# A nanobody against an XRE family regulator

A binder at this site had to reconcile two kinds of chemistry. The target, an XRE family transcriptional regulator from Bacillota, presented a small nonpolar patch bordered by charged side chains and loop backbone. Covering the patch meant displacing water from those polar neighbors and offering them something in return.

Target sequence: MISYKPFQKLLIDRDIKKQELLKLTGISSATMAKLNTNEYVSLEVIDKICSVLNCQPGDLLEHIPEQNDR

Starting nanobody: QVQLVESGGGSVQAGGSLRLSCAASGSTLSKYTIGWFRQAPGKEREGVAALNLGDGSTYYANSVKGRFTVSLDNAKNTVYLQMNSLKPEDTALYYCAAASFNPRYLLKLTTSGYWGQGTQVTVSA

Here is the predicted structure of the unmutated complex.
């Protein structure tokens, strides 16, 4: 699965207000909700966030290996 | 956390020059852009110039291009705003802000980031 926990930590650590990020990136509040719940978003969304925040995709997301339940 | 301290404000005659300083302290400064903003009485705040502390990239408002230059002293983590050919309309409270935004987006900043207290610049005719 893909986790956006790095993205959430970056917003807190750098005092970035989500509403201002939405305004500057043009992404919707519905898309922000997907980032909050680790739902998949398009790479276009990631590109817009990176452009505004001057960062790389790897700063926003991480791969979490699936756990076997046996 | 980022703390910012502005200095260098004062009064000059039209055509004169001033240099403002924005001394930055805190952690992970290389991820931040420092922007200069100004607000004249009765007007909205406007972004003037910005410099990214990590890569040195800059961005300028059209109203100040060719007259103002932003630069960095890495050893002191201090961003300078060199203001030349000053006009009475440049009179304002000047202050700096730090946010983790690309310089061209920083000039549109309204709420995010860390802000200084400001330094007054007065240009008389």
């Amino acid at each position: 699965m893909i986790s956006y926990k790095p993205f959430q930590k970056l917003l807190i650590d750098r005092d970035i207000k989500k509403q201002e990020l939405l305004k500057l990136t043009g992404i919707s509040s519905a898309t922000m909700a997907k980032l909050n719940t680790n739902e998949y978003v398009s790479l276009e969304v990631i590109d817009k966030i990176c452009s505004v925040l001057n960062c790389q995709p790897g700063d926003l997301l991480e791969h979490i290996p699936e756990q076997n339940d046996r | 956390q980022v703390q910012l301290v502005e200095s260098g404000g004062g009064s000059v005659q039209a055509g004169g020059s001033l240099r403002l300083s924005c001394a930055a302290s805190g952690s992970t400064l290389s991820k931040y852009t420092i922007g200069w903003f100004r607000q004249a009485p009765g007007k909205e705040r406007e972004g003037v110039a910005a410099l990214n502390l990590g890569d040195g990239s800059t961005y300028y408002a059209n109203s100040v291009k060719g007259r103002f230059t932003v630069s960095l002293d890495n050893a002191k983590n201090t961003v300078y705003l060199q203001m030349n050919s000053l006009k009475p309309e440049d009179t304002a409270l000047y202050y700096c802000a730090a946010a983790s935004f690309n310089p061209r987006y920083l000039l549109k900043l309204t709420t995010s980031g860390y802000w200084g207290q400001g330094t007054q610049v007065t240009v008389s005719a």

Residues are numbered sequentially along each chain, without an antibody numbering scheme. All structures were computed, and every effect came from comparing predicted interfaces rather than from measurement.

In the starting model, the binder's CDR3 laid Phe101 on target Ile16, Leu24, Val52 and Leu53, while its residues 110 to 112 hydrogen-bonded to target Glu20. Each variant was made from, and compared with, the best design so far, called the template.

## The polar border at target Glu20 and Arg14

Swapping in S112H left a weaker predicted binder. Ser112 of CDR3 had hydrogen-bonded to target Glu20 and to the backbone of Lys17, whereas the histidine variant had no reliable docking. An imidazole ring was probably too bulky to take over from a hydroxyl held so close to the main chain.

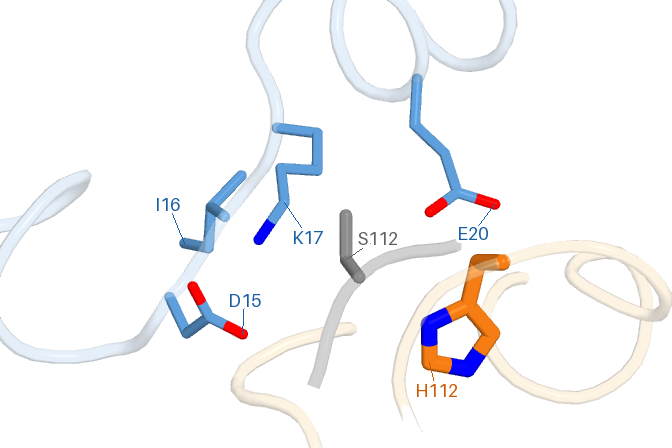
S112H overlaid on the template's pose near target Lys17 and Glu20, with the old side chain gray, the new one orange and target residues blue. In every panel, a dashed line is a polar contact in that particular model; some don't hold up in repeat predictions, and the text doesn't count them.

With S100V, the binder was predicted to grip the target far worse. Ser100 of CDR3 had rested against target Arg14 and hydrogen-bonded to it. Valine removed the hydroxyl and added a branch, either of which might explain why the model could no longer place the binder with confidence.

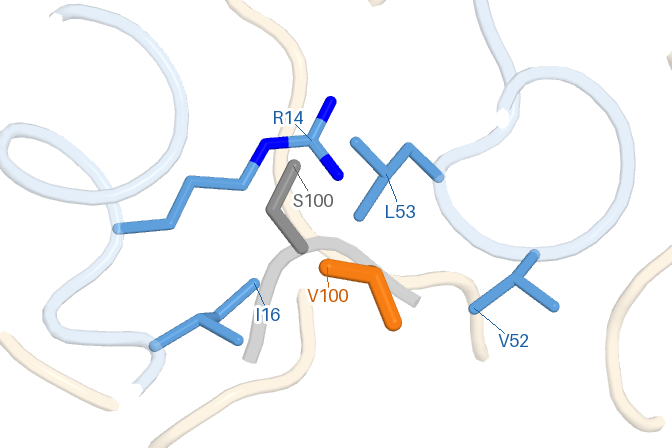
S100V beside target Arg14, Ile16 and Leu53.

Introduced together, S100K and Y114Q produced a large predicted loss in binding, and the docking became uncertain. Lysine put a long cation where serine had met target Arg14, while glutamine replaced a CDR3 ring that had grazed target Asp13, Arg14 and Asp15. Repulsion was plausible, but the two effects could not be separated.

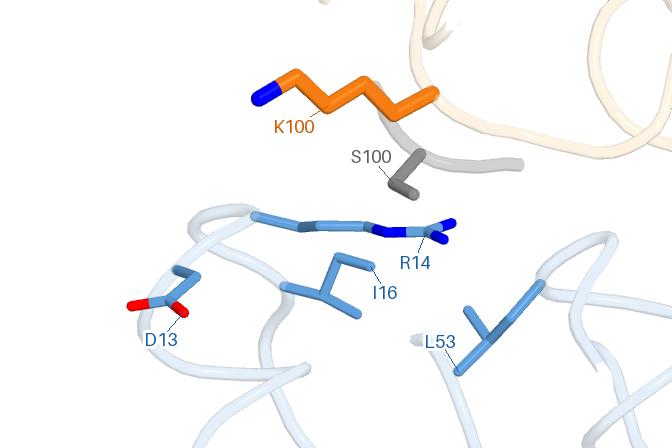
S100K near target Asp13 and Arg14.

The Y32N variant's predicted affinity sank far below the template's. Tyr32 of CDR1 had only brushed target Asp13 and Arg14, yet asparagine left no dependable binding mode. Such light contact did not explain the loss; the ring may have supported the binder's own loops.

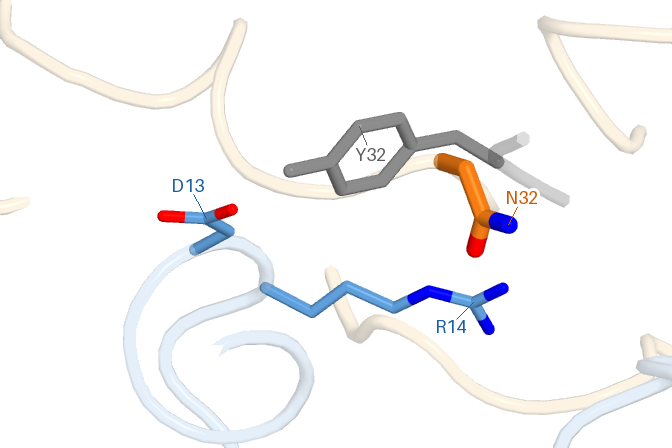
Y32N next to target Asp13 and Arg14.

## The nonpolar patch and its rim

The predicted outcome of K108Q was no real change in binding. Lys108 of CDR3 had skimmed target Glu20 and Leu24, and glutamine settled against Leu24. The positive charge seemed dispensable here, and the template kept its lysine.

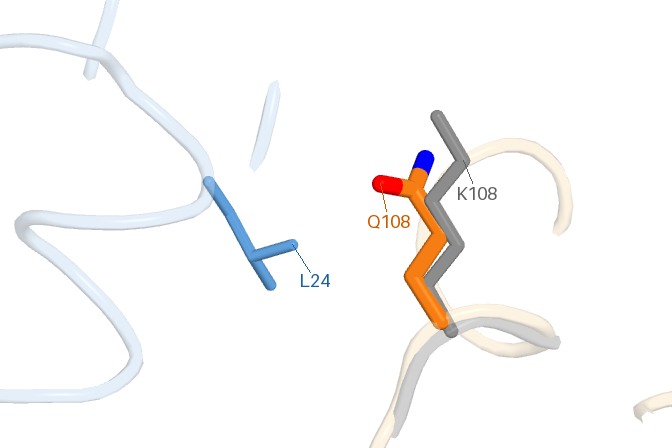
K108Q beside target Leu24.

Swapping in F101L and Y105E gave a much weaker predicted binder with no settled orientation. Phe101 had covered the target's nonpolar patch, and Tyr105, also in CDR3, had lain against target Val52. The pair shrank one hydrophobic contact and made the other charged, though each mutation's share remained unknown.

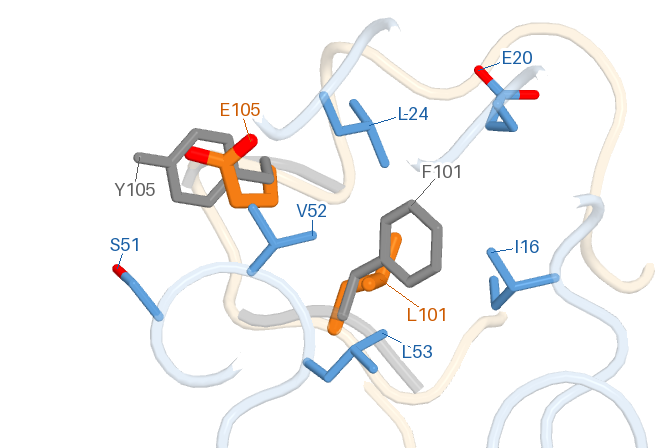
F101L and Y105E facing target Ile16, Leu24, Val52 and Leu53.

With S100Y, the modelled grip was far worse, and no trustworthy complex emerged. Tyrosine retained a hydroxyl but carried it well beyond the point where serine had met target Arg14. Together with the valine and lysine variants, this suggested a cramped, polar position.

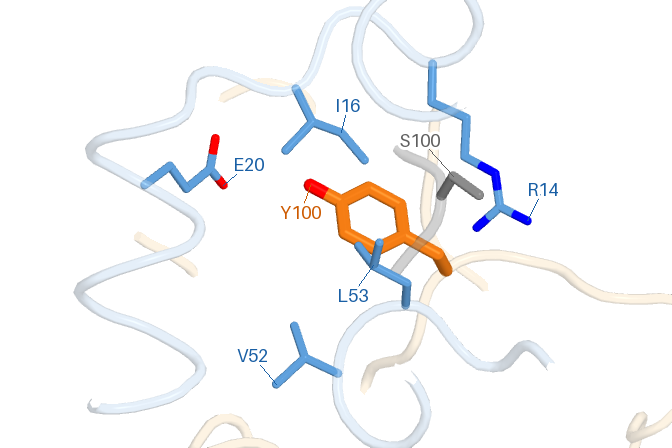
S100Y among target Arg14, Ile16, Val52 and Leu53.

Introduced into CDR3, N102D and T111S produced a predicted gain in binding. Asp102 kept asparagine's main-chain hydrogen bond with target Val52 and added contact with target Asn54. Ser111 preserved threonine's bonds to target Glu20, and the backbone of binder Ser100 now bonded to target Arg14. Neither mutation could be credited alone, and both entered the template.

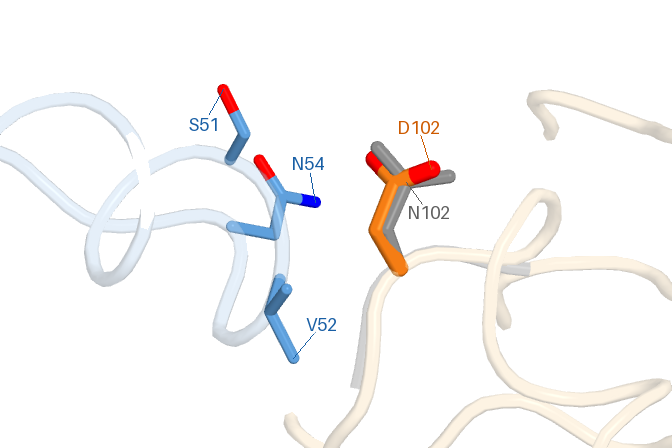
N102D beside target Ser51, Val52 and Asn54.

## CDR3 between target Glu20 and Val52

The T110R variant's predicted affinity fell below the template's. The Thr110 hydroxyl had hydrogen-bonded to target Glu20 and Lys23, whereas arginine retained only the backbone bond to Glu20. A well-placed hydroxyl apparently served this carboxylate better than an opposite charge on a long side chain.

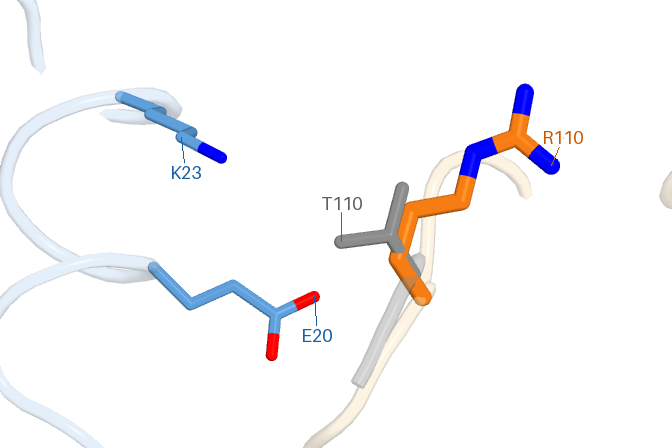
T110R near target Glu20 and Lys23.

The computed outcome of S100T with F101Y was a loss of binding. Thr100 kept serine's contacts with target Arg14 and added a side-chain hydrogen bond, while Tyr101 still covered the patch and also bonded to target Glu20. Binder Leu109, however, lost its contact with Glu20. Crowding or the cost of burying a hydroxyl may have outweighed the new bonds.

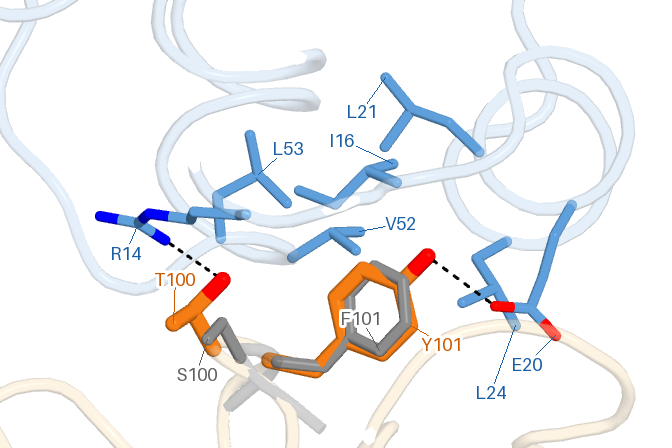
S100T and F101Y with target Arg14, Ile16, Glu20 and Leu24.

Swapping in Y105D left a far weaker predicted binder that could not be docked reliably. Tyr105 had lain across target Ser51 and Val52. A short carboxylate probably could not cover that surface as the ring had, an inference consistent with the earlier variant carrying glutamate here.

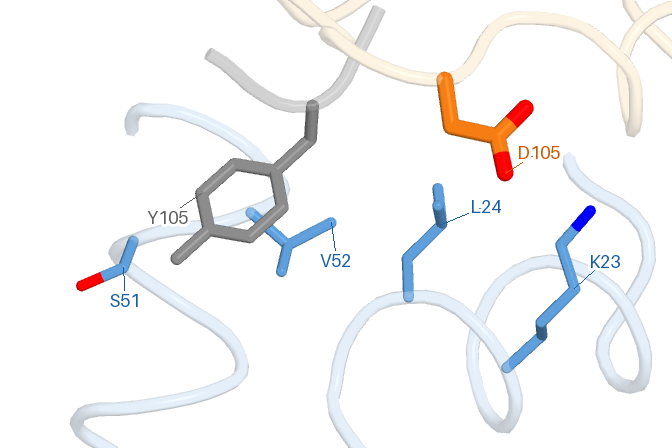
Y105D superimposed on the template's pose near target Ser51 and Val52.

With L109Q, the binder was expected to grip the target worse. Glutamine lay against target Glu20 as this CDR3 leucine had, but binder Thr110 lost its side-chain bond to Glu20 and binder Ser100 its backbone bond to target Arg14. The longer, polar side chain may have unsettled the loop.

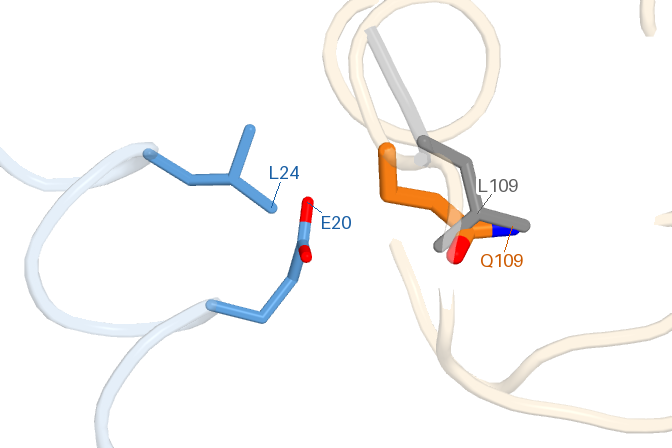
L109Q beside target Glu20 and Leu24.

Introduced as a pair, Y105H and T110D produced a large predicted loss in binding and left the complex ill defined. Histidine offered a smaller, more polar ring to target Ser51 and Val52, while aspartate put a negative charge where threonine had bonded to target Glu20. Either could have been responsible.

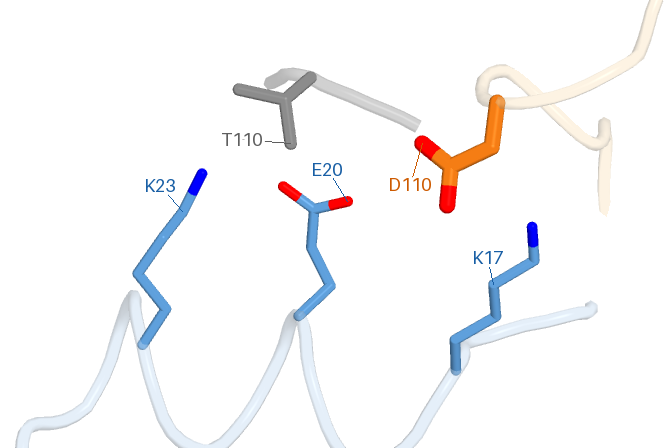
T110D overlaid on the template's pose near target Lys17, Glu20 and Lys23.

## Around target Arg14, Asn54 and Glu20

The K31F variant's predicted affinity rose above the template's. Lys31 of CDR1, close to the like-charged target Arg14 in the starting model, by now merely grazed target Asp13. Phenylalanine lay against Arg14, a pairing that probably benefited from the affinity of aromatic rings for cations. Binder Ser100 switched from a backbone to a side-chain bond with Arg14, and binder Arg104 bonded to target Ser51. Phe31 was carried forward.

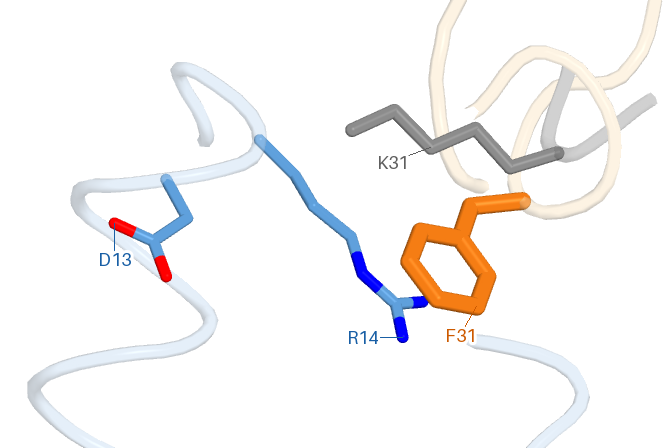
K31F next to target Asp13 and Arg14.

The predicted outcome of D102R with P103V was a gain in binding. Arg102 kept the main-chain bond with target Val52, lay against Ser51, and hydrogen-bonded to the backbone of target Cys50, Leu53 and Cys55. Carbonyls exposed at the end of a helix are natural partners for a guanidinium group. The backbones of binder Phe31 and Ser100 also engaged target Asn54, although binder Phe101 lost contact with Val52 and Arg104 with Ser51. Val103, like proline before it, made no steady target contact but may have altered the loop, so the credit could not be divided. Both mutations joined the template.

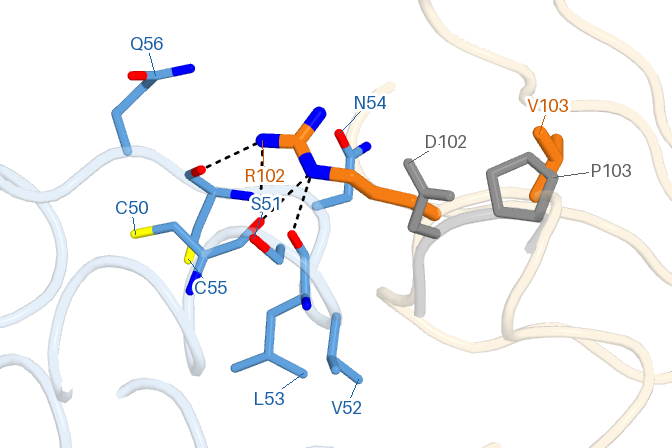
D102R and P103V near target residues Cys50 to Gln56.

Swapping in R102K and S112Y gave a far weaker predicted binder with no credible docking. Lysine kept the charge but lacked arginine's broad array of donors for the target backbone. Tyrosine placed a ring where serine had bonded to target Lys17 and Glu20, recalling S112H, so the loss could not be assigned to lysine alone.

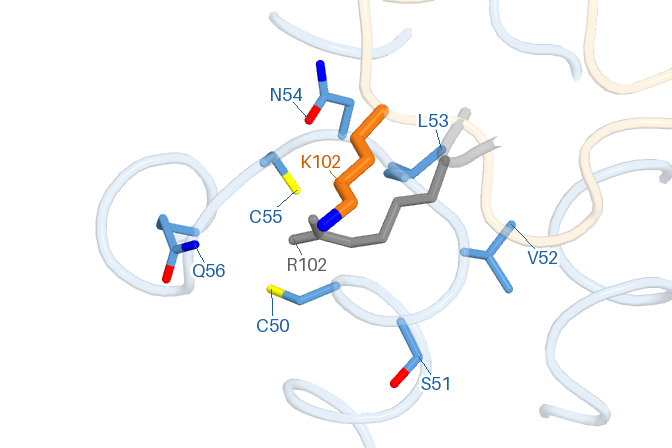
R102K superimposed on the template's pose near target Cys50, Leu53 and Cys55.

With L109V, the binder was predicted to grip the target far better. Leucine had by now only marginal contact with target Glu20, whereas valine sat against it. Binder Phe101 exchanged contact with Glu20 for target Val52, and the binder's CDR2 residue Asn52 bonded to target Asn54. A compact nonpolar side chain may have let the loop seat better, though these modest shifts did not fully explain so large a gain. The mutation was kept.

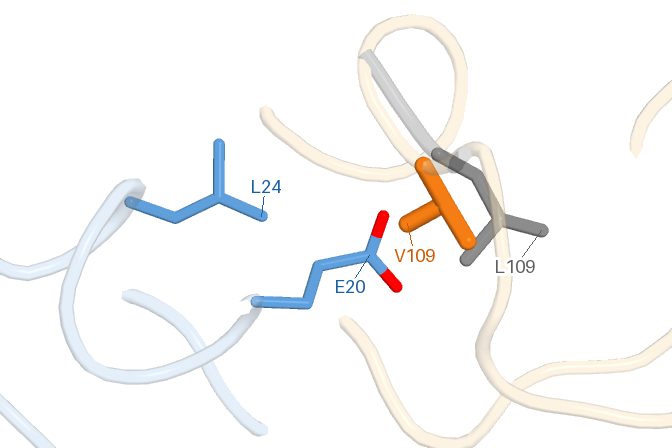
L109V beside target Glu20 and Leu24.

## What the target asked of a binder

The best design carried K31F, N102R, P103V, L109V and T111S. Its interface was modelled with confidence, and its predicted binding far exceeded that of the starting nanobody.

Final sequence: QVQLVESGGGSVQAGGSLRLSCAASGSTLSFYTIGWFRQAPGKEREGVAALNLGDGSTYYANSVKGRFTVSLDNAKNTVYLQMNSLKPEDTALYYCAAASFRVRYLLKVTSSGYWGQGTQVTVSA

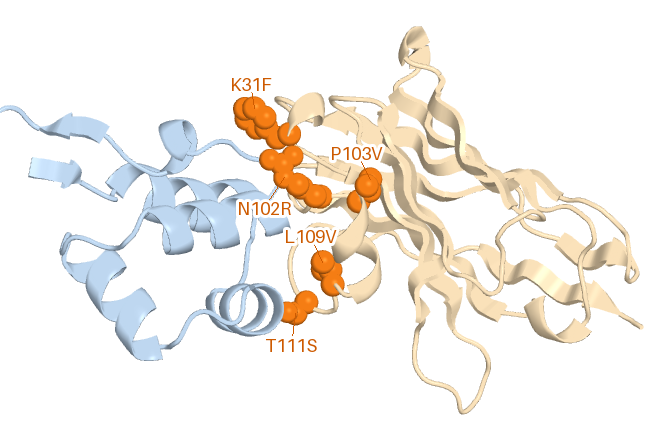
The whole final complex, with the target pale blue, the binder pale orange and the side chains that differ from the start as orange spheres.

The predictions favored aromatic cover at binder positions 101 and 105, with phenylalanine on the nonpolar patch and tyrosine over target Ser51 and Val52. Around target Arg14, they favored Phe31, Tyr32 and a small Ser100. Target Glu20 was best served by short hydroxyl side chains and backbone donors at binder positions 110 to 112, with a compact valine at 109. Binder Arg102, introduced alongside Val103, suited the target's exposed backbone near Leu53.

The predictions disfavored larger side chains at binder positions 100 and 112, charged ones at 110, acids at 105, glutamine at 109 and asparagine at 32, although some of this evidence came from paired mutations. An extra hydrogen bond or a complementary charge did not by itself improve predicted binding when the side chain seemed a poor fit.